User: The target is the nucleoid-associated protein TBR22_10830 from Acidobacteriota.

Target sequence: MTKADQTGIPKAEGRMTKADEVQMNIQKMMQQAQQMQEKMQRQMAETVIEATAGGGLVSVKVNGAKQLLAITLDPEAVNKDDVEMLQDAILAAVQDAQRKADEKMNSTMSGMLGGLKLPGM

Starting binder: SPPPPTDEEMDAYLDRLIREAESEAERALLERIKELLRRIEESGDEESLSEFLILAGMLSGFQFGAYPGASPEDAERAMQFFVQYVYAKLAEQ

In silico complex, binder last:
Amino acid sequence: MTKADQTGIPKAEGRMTKADEVQMNIQKMMQQAQQMQEKMQRQMAETVIEATAGGGLVSVKVNGAKQLLAITLDPEAVNKDDVEMLQDAILAAVQDAQRKADEKMNSTMSGMLGGLKLPGM
Amino acid sequence: SPPPPTDEEMDAYLDRLIREAESEAERALLERIKELLRRIEESGDEESLSEFLILAGMLSGFQFGAYPGASPEDAERAMQFFVQYVYAKLAEQ
Repeated sequence: MTKADQTGIPKAEGRMTKADEVQMNIQKMMQQAQQMQEKMQRQMAETVIEATAGGGLVSVKVNGAKQLLAITLDPEAVNKDDVEMLQDAILAAVQDAQRKADEKMNSTMSGMLGGLKLPGM
Repeated sequence: SPPPPTDEEMDAYLDRLIREAESEAERALLERIKELLRRIEESGDEESLSEFLILAGMLSGFQFGAYPGASPEDAERAMQFFVQYVYAKLAEQ
């Protein structure tokens, strides 16, 4: 790549211009950013949070993106004469799971950021 | 092609994303990106530029994962906004 450098002759051939160096730097940074993007997407999809409500009779699971994966109802939670109580329990379990998912993703991001050298520290 | 974003345009964009964020995790990431932006405005060092773009990638991954209806074209356009900013900063050096 730099064979002209070995002879002391001006390095016109094979020398990278400023524009070439900038383009190569940004391409390397873009590759690293792409890898981080994919890593983050995987962490969100693979993270599963479970929460319960209604004394444990209602259980939900969400992923790191707060997408609902499952609702599990104990038959004891089902009372056709009080549907509002079941609705409230489901809503509470979903909200709790989503809050926990946010907390987990914040911890995950902090850990990923800890692997990077943060400016100002 | 449009001109690269200015420091002020990037700062305003990040402020808008913080206002629109629906999770504390997203807001925390955006605040870290803003901190890197302040450092880039002061020094423009390549390490900060690299970390800024890496965090933009993390944000893109989070937003694309969090909003299942998100257009791939919109996500790519948003990422190009960050890329053009970093490119312009590298070219100033």

Advisor: All structures and binding changes here are computed predictions, not measurements.

User: The first round combines L53A, G57A and G61A in binder helix 3. Leu53 rests against target Met29 and Met30, while the glycines skim the target helix between Ala33 and Met44. Does this do anything to binding?

Advisor: Yes, it greatly weakens predicted binding. Binder Ala53 loses target Met30, the other new alanines press against the helix around target Gln37, and the pose shifts. Lost hydrophobic contact and crowding may both contribute.

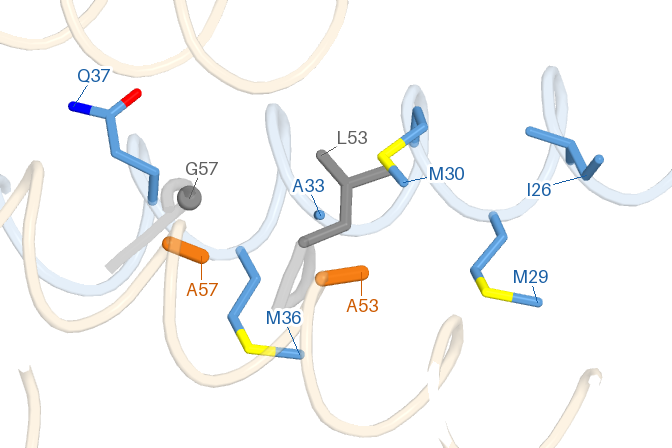
L53A and G57A near target Met29, Met30, Ala33 and Gln37, with old side chains gray, new ones orange and target residues blue. Here and below, any dashes link polar atoms that lie close in one sampled model; the discussion ignores those that don't recur across predictions.

User: Binder Arg39, in helix 2, touches target Pro119. Gain, loss or no change from R39E?

Advisor: Essentially no predicted change. Glutamate keeps the proline contact, so charge seems unimportant here.

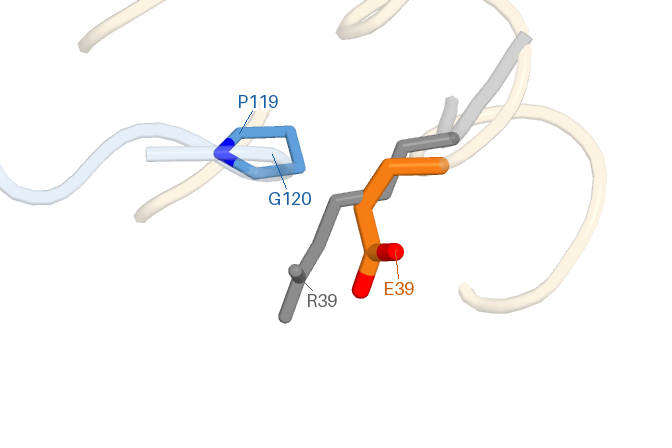
R39E beside target Pro119 and Gly120.

User: Binder Leu49 grazes target Met29, Gly57 skims target Ala33, and Leu90 in helix 4 meets target Val22, Ile26 and Met29. What do L49Q, G57A and L90R do to affinity?

Advisor: They sharply reduce predicted affinity, leaving no reliable pose. Putting arginine against a hydrophobic patch is a plausible cause, though the substitutions are not separated.

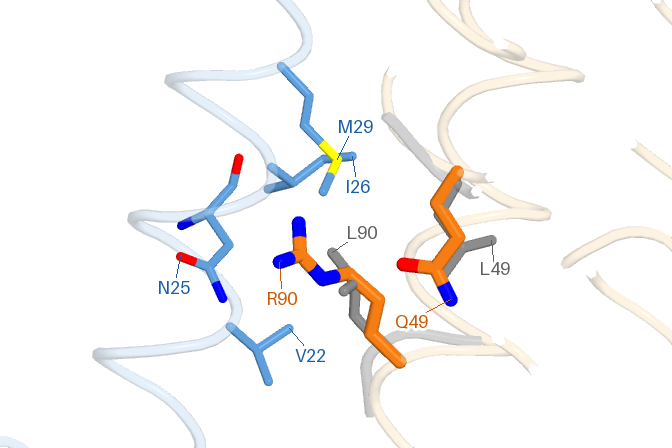
L90R and L49Q overlaid on the parent pose, with target Val22, Asn25, Ile26 and Met29.

User: In binder helix 3, Glu46 hydrogen-bonds to target Asn25, Glu47 brushes target Lys117, and Gly61 lies near target Met40. Do E46A, E47D and G61N leave binding intact?

Advisor: No, predicted binding is badly impaired, and the binder's placement becomes uncertain. Asparagine may not fit where glycine faces the target helix, but the other substitutions could contribute.

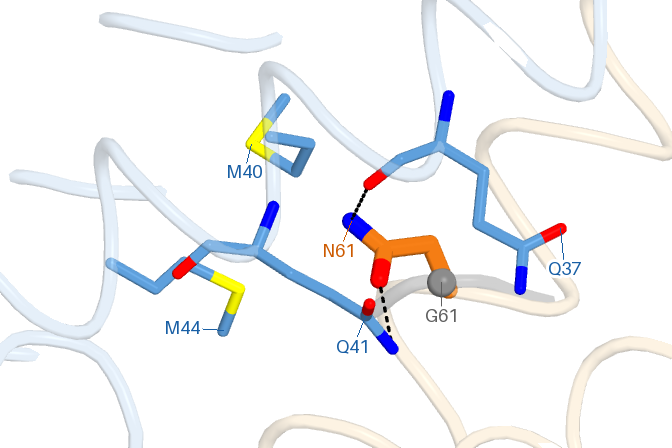
G61N among target Gln37, Met40, Gln41 and Met44.

User: Binder Glu46 bonds to target Asn25, loop residue Pro68 touches target Gln67, and Tyr87 in helix 4 covers target Val22 and Ile26. Do E46L, P68K and Y87V affect binding?

Advisor: Yes, they weaken it in the prediction. Binder Leu46 lies against target Asn25 and Met29, Lys68 finds no stable partner, and Val87 keeps only target Ile26, which loses binder Val83 and Val86. Thinner packing along helix 4 or loss of the proline could explain it.

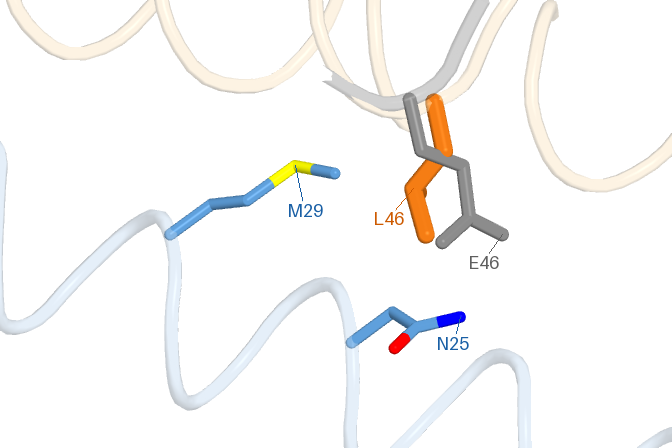
E46L beside target Asn25 and Met29.

User: Binder Phe64, in helix 3, only grazes target Gln41. Gain, loss or no change from F64I?

Advisor: No appreciable change is predicted. Isoleucine makes fuller contact with that glutamine, but a nonpolar group probably gains little from a polar partner.

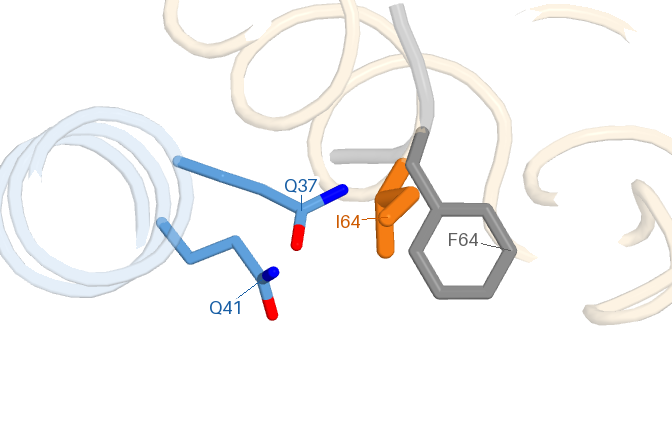
F64I beside target Gln37 and Gln41.

User: Back to binder Glu46 and its hydrogen bond to target Asn25. What does E46F do to affinity?

Advisor: It leaves predicted affinity about where it is. The ring settles against target Asn25 and Met29, perhaps making up for the lost bond.

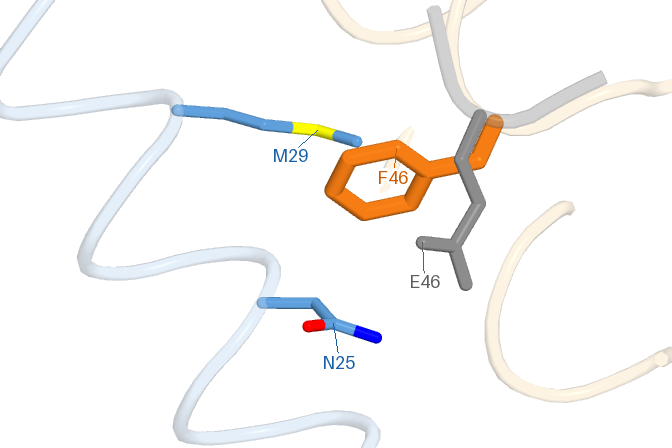
E46F beside target Asn25 and Met29.

User: Binder Met58, in helix 3, sits among target Met36, Met40, Met112 and Leu113. Does M58K leave binding intact?

Advisor: No, it severely impairs modelled binding, and no dependable pose emerges. Burying a charge in this hydrophobic pocket is probably too costly.

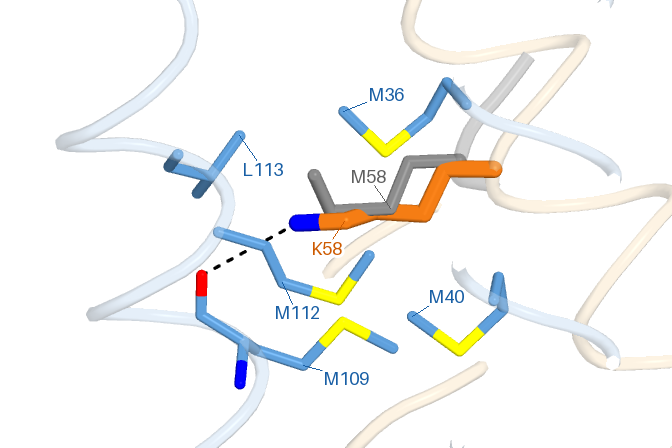
M58K among target Met36, Met40, Met109, Met112 and Leu113.

User: Binder Ala28, in helix 2, brushes target Asn106. Ser50 touches target Met29 and hydrogen-bonds to target Gln32, and the binder's terminal Gln93 has a backbone hydrogen bond with target Lys18. Do A28M, S50R and Q93L do anything to binding?

Advisor: Yes, they strengthen predicted binding, and this variant becomes the parent sequence. Binder Met28 reaches target Asn106, Met109 and Ser110, Arg50 keeps only target Met29, and Leu93 retains the backbone bond. Binder Arg32 also gains a hydrogen bond to the backbone of target Leu113. The methionine's added packing may help, but no round isolates it.

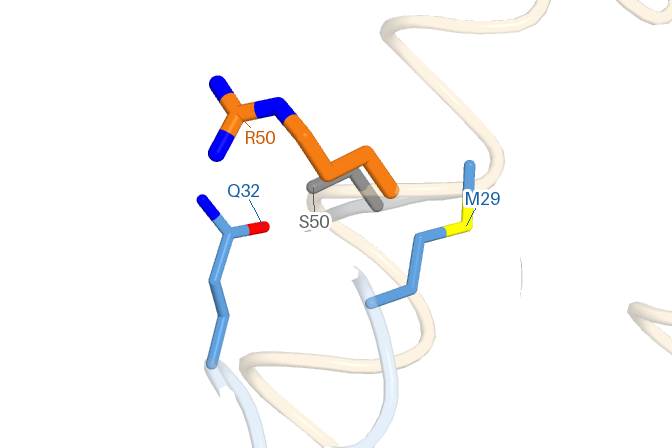
S50R beside target Met29 and Gln32.

User: Binder Phe62, in helix 3, nestles against target Met40, Met44 and Met109. Gain, loss or no change from F62Y?

Advisor: No real change in the prediction. Tyrosine touches the same methionines, suggesting that the shared ring does the work.

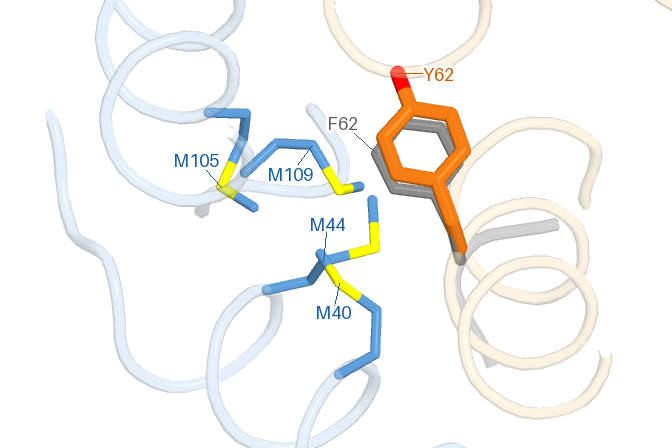
F62Y among target Met40, Met44, Met105 and Met109.

User: Binder Ala91, in helix 4, scarcely reaches target Lys18 and Val22. What does A91R do to affinity?

Advisor: Computed affinity stays about the same. A backbone hydrogen bond with target Lys18 appears, perhaps too peripheral to matter.

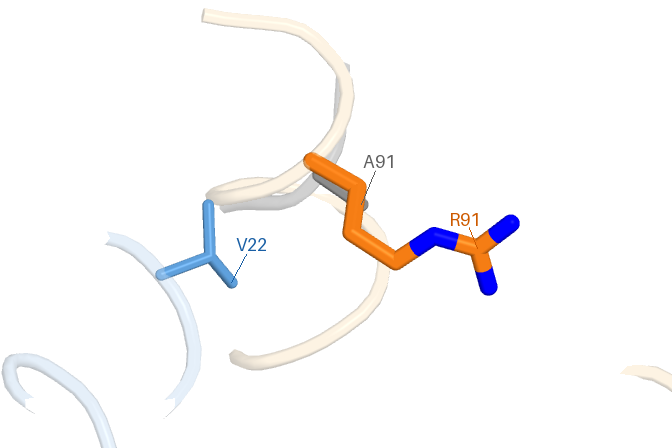
A91R beside target Val22.

User: Binder Gly57 lightly touches target Ala33, Met36 and Gln37. Does G57I alone leave binding intact?

Advisor: No, it impairs predicted binding. Isoleucine contacts target Met30 and Ala33, while binder Leu53 loses target Met30 and binder Ile54 loses target Met36. The added bulk seems to disturb its neighbors' fit.

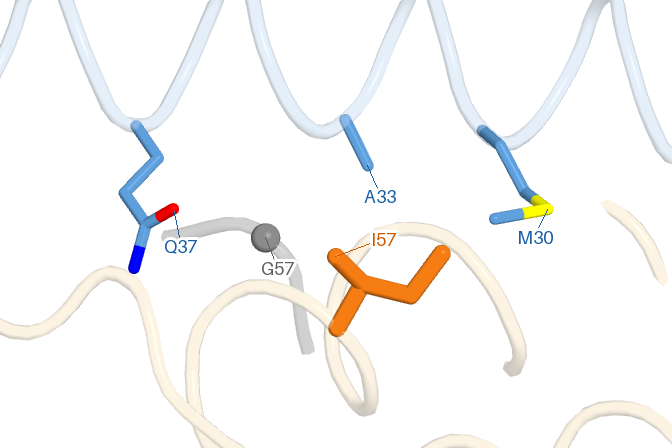
G57I among target Met30, Ala33 and Gln37.

User: Binder Arg32 bonds to target Leu113 and touches target Leu118, while binder Leu53 and Phe62 lie against their target methionines. Do R32D, L53R and F62L affect binding?

Advisor: Yes, predicted binding is much weaker, with no trustworthy pose. Aspartate may be too short to keep the bond, arginine brings charge to a hydrophobic patch, and leucine lacks the ring. Any of these could be responsible.

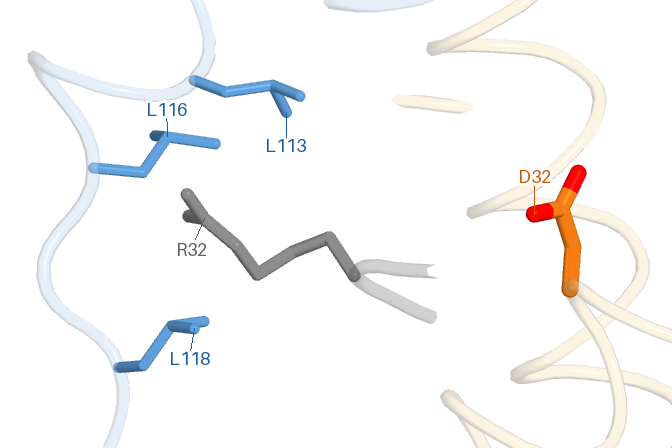
R32D overlaid on the parent pose, with target Leu113, Leu116 and Leu118.

User: Binder Glu47 grazes target Pro119, Gly57 skims target Ala33, and Phe62 meets target Met40, Met44 and Met109. Gain, loss or no change from E47M, G57V and F62M?

Advisor: A large predicted loss. Binder Met47 rests on target Pro119, and Val57 meets target Met30 and Ala33, with a backbone hydrogen bond to target Gln37. However, binder Ser60 loses its bond to that glutamine, and Met62 hardly reaches target Met109. Crowding at 57 and lost ring packing probably outweigh the additions.

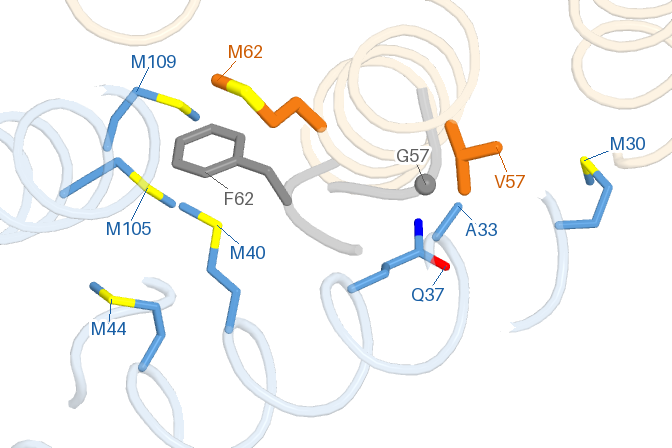
G57V and F62M near target Met30, Ala33, Gln37, Met40, Met44 and Met109.

User: Binder Glu51, in helix 3, touches target Pro119. What does E51K do to affinity?

Advisor: It leaves expected affinity nearly unchanged. Lysine lies along target Lys117, Leu118 and Pro119 and hydrogen-bonds to the backbone of the first. This target tail may be too flexible to reward extra contacts.

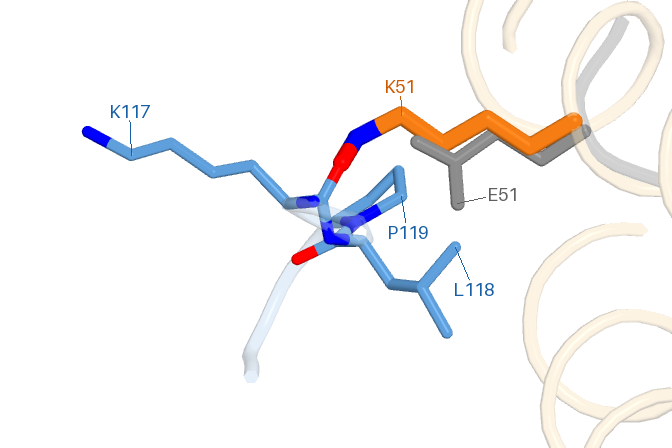
E51K beside target Lys117, Leu118 and Pro119.

User: Binder Phe64 still just brushes target Gln41. Does F64D leave binding intact?

Advisor: Yes, and it improves predicted binding, so it joins the parent sequence. Aspartate hydrogen-bonds to target Gln41. Since isoleucine is neutral here in the earlier parent, a polar partner seems to suit this amide better than nonpolar contact does.

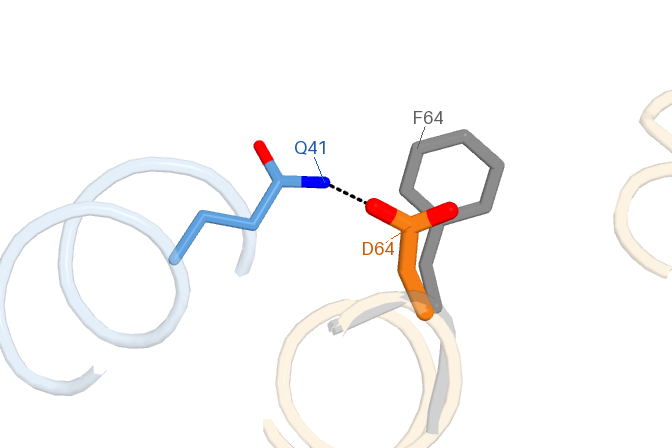
F64D beside target Gln41.

User: Binder Pro68 now only grazes target Gln67. Does P68F do anything to binding?

Advisor: Yes, it weakens modelled binding. Phenylalanine finds no consistent target partner. The contacts explain little, though proline may help shape the binder's loop.

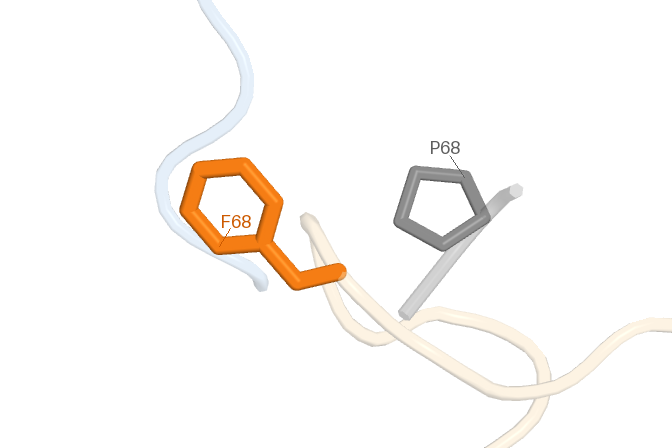
P68F with the old binder overlaid on the new pose and no target residue close enough to draw.

User: Binder Ser23, in a loop, brushes target Asp102, Ala66 in helix 3 grazes target Met44, and Tyr87 covers target Val22 and Ile26. Gain, loss or no change from S23A, A66L and Y87F?

Advisor: A large predicted loss, with no convincing placement of the binder. Leucine might crowd the interface, but the contacts cannot identify a cause.

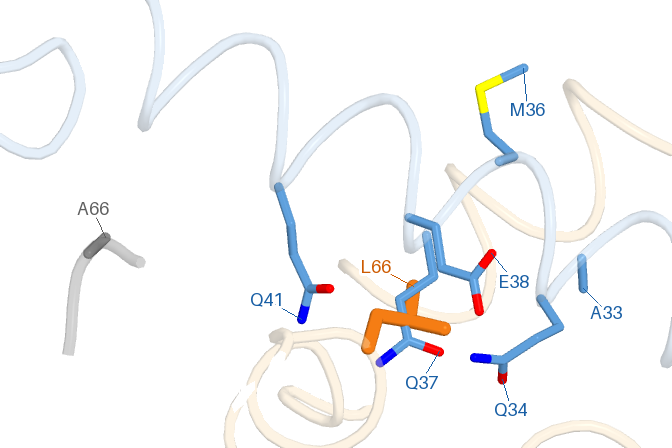
A66L overlaid on the parent pose, with target Ala33, Met36, Gln37 and Gln41.

User: Which design is best overall, and what does this target want?

Advisor: The best carries A28M, S50R, F64D and Q93L. It has a confidently modelled interface and far better predicted binding than the start.

Final binder: SPPPPTDEEMDAYLDRLIREAESEAERMLLERIKELLRRIEESGDEESLREFLILAGMLSGFQDGAYPGASPEDAERAMQFFVQYVYAKLAEL

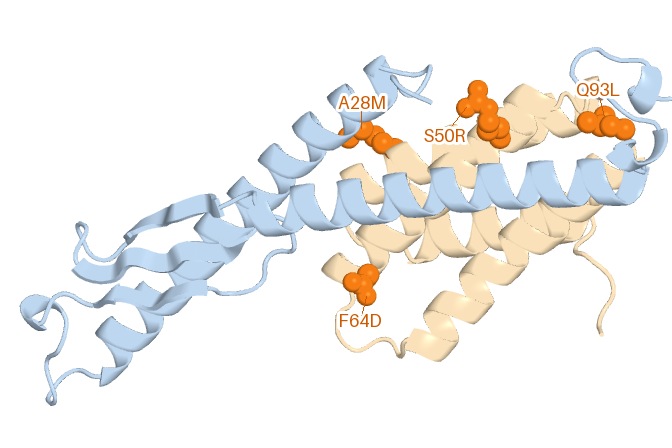
The final complex, with the target pale blue, the binder pale orange and side chains that differ from the start as orange spheres.

The predictions favor hydrophobic side chains against the target's methionine-rich helices. Binder helix 3 supplies Leu53, Ile54, Met58 and an aromatic ring at 62. Helix 4 covers the patch around target Ile26 with binder Val86, Tyr87 and Leu90, while helix 2 meets target Met109 with binder Ala25, Met28 and Leu29.

Around that core, they favor hydrogen bonds from binder Asp64 to target Gln41, binder Ser60 to target Gln37, and binder Arg32 to the backbone of target Leu113. Binder positions 39, 46, 51 and 91 tolerate the single substitutions tried, without benefit.

They also favor keeping binder Gly57 and Pro68, and probably Gly61, which changes only in combinations. The things to avoid are bulk where those glycines face the target, charge at 58 and, less certainly, charge at 53 or 90.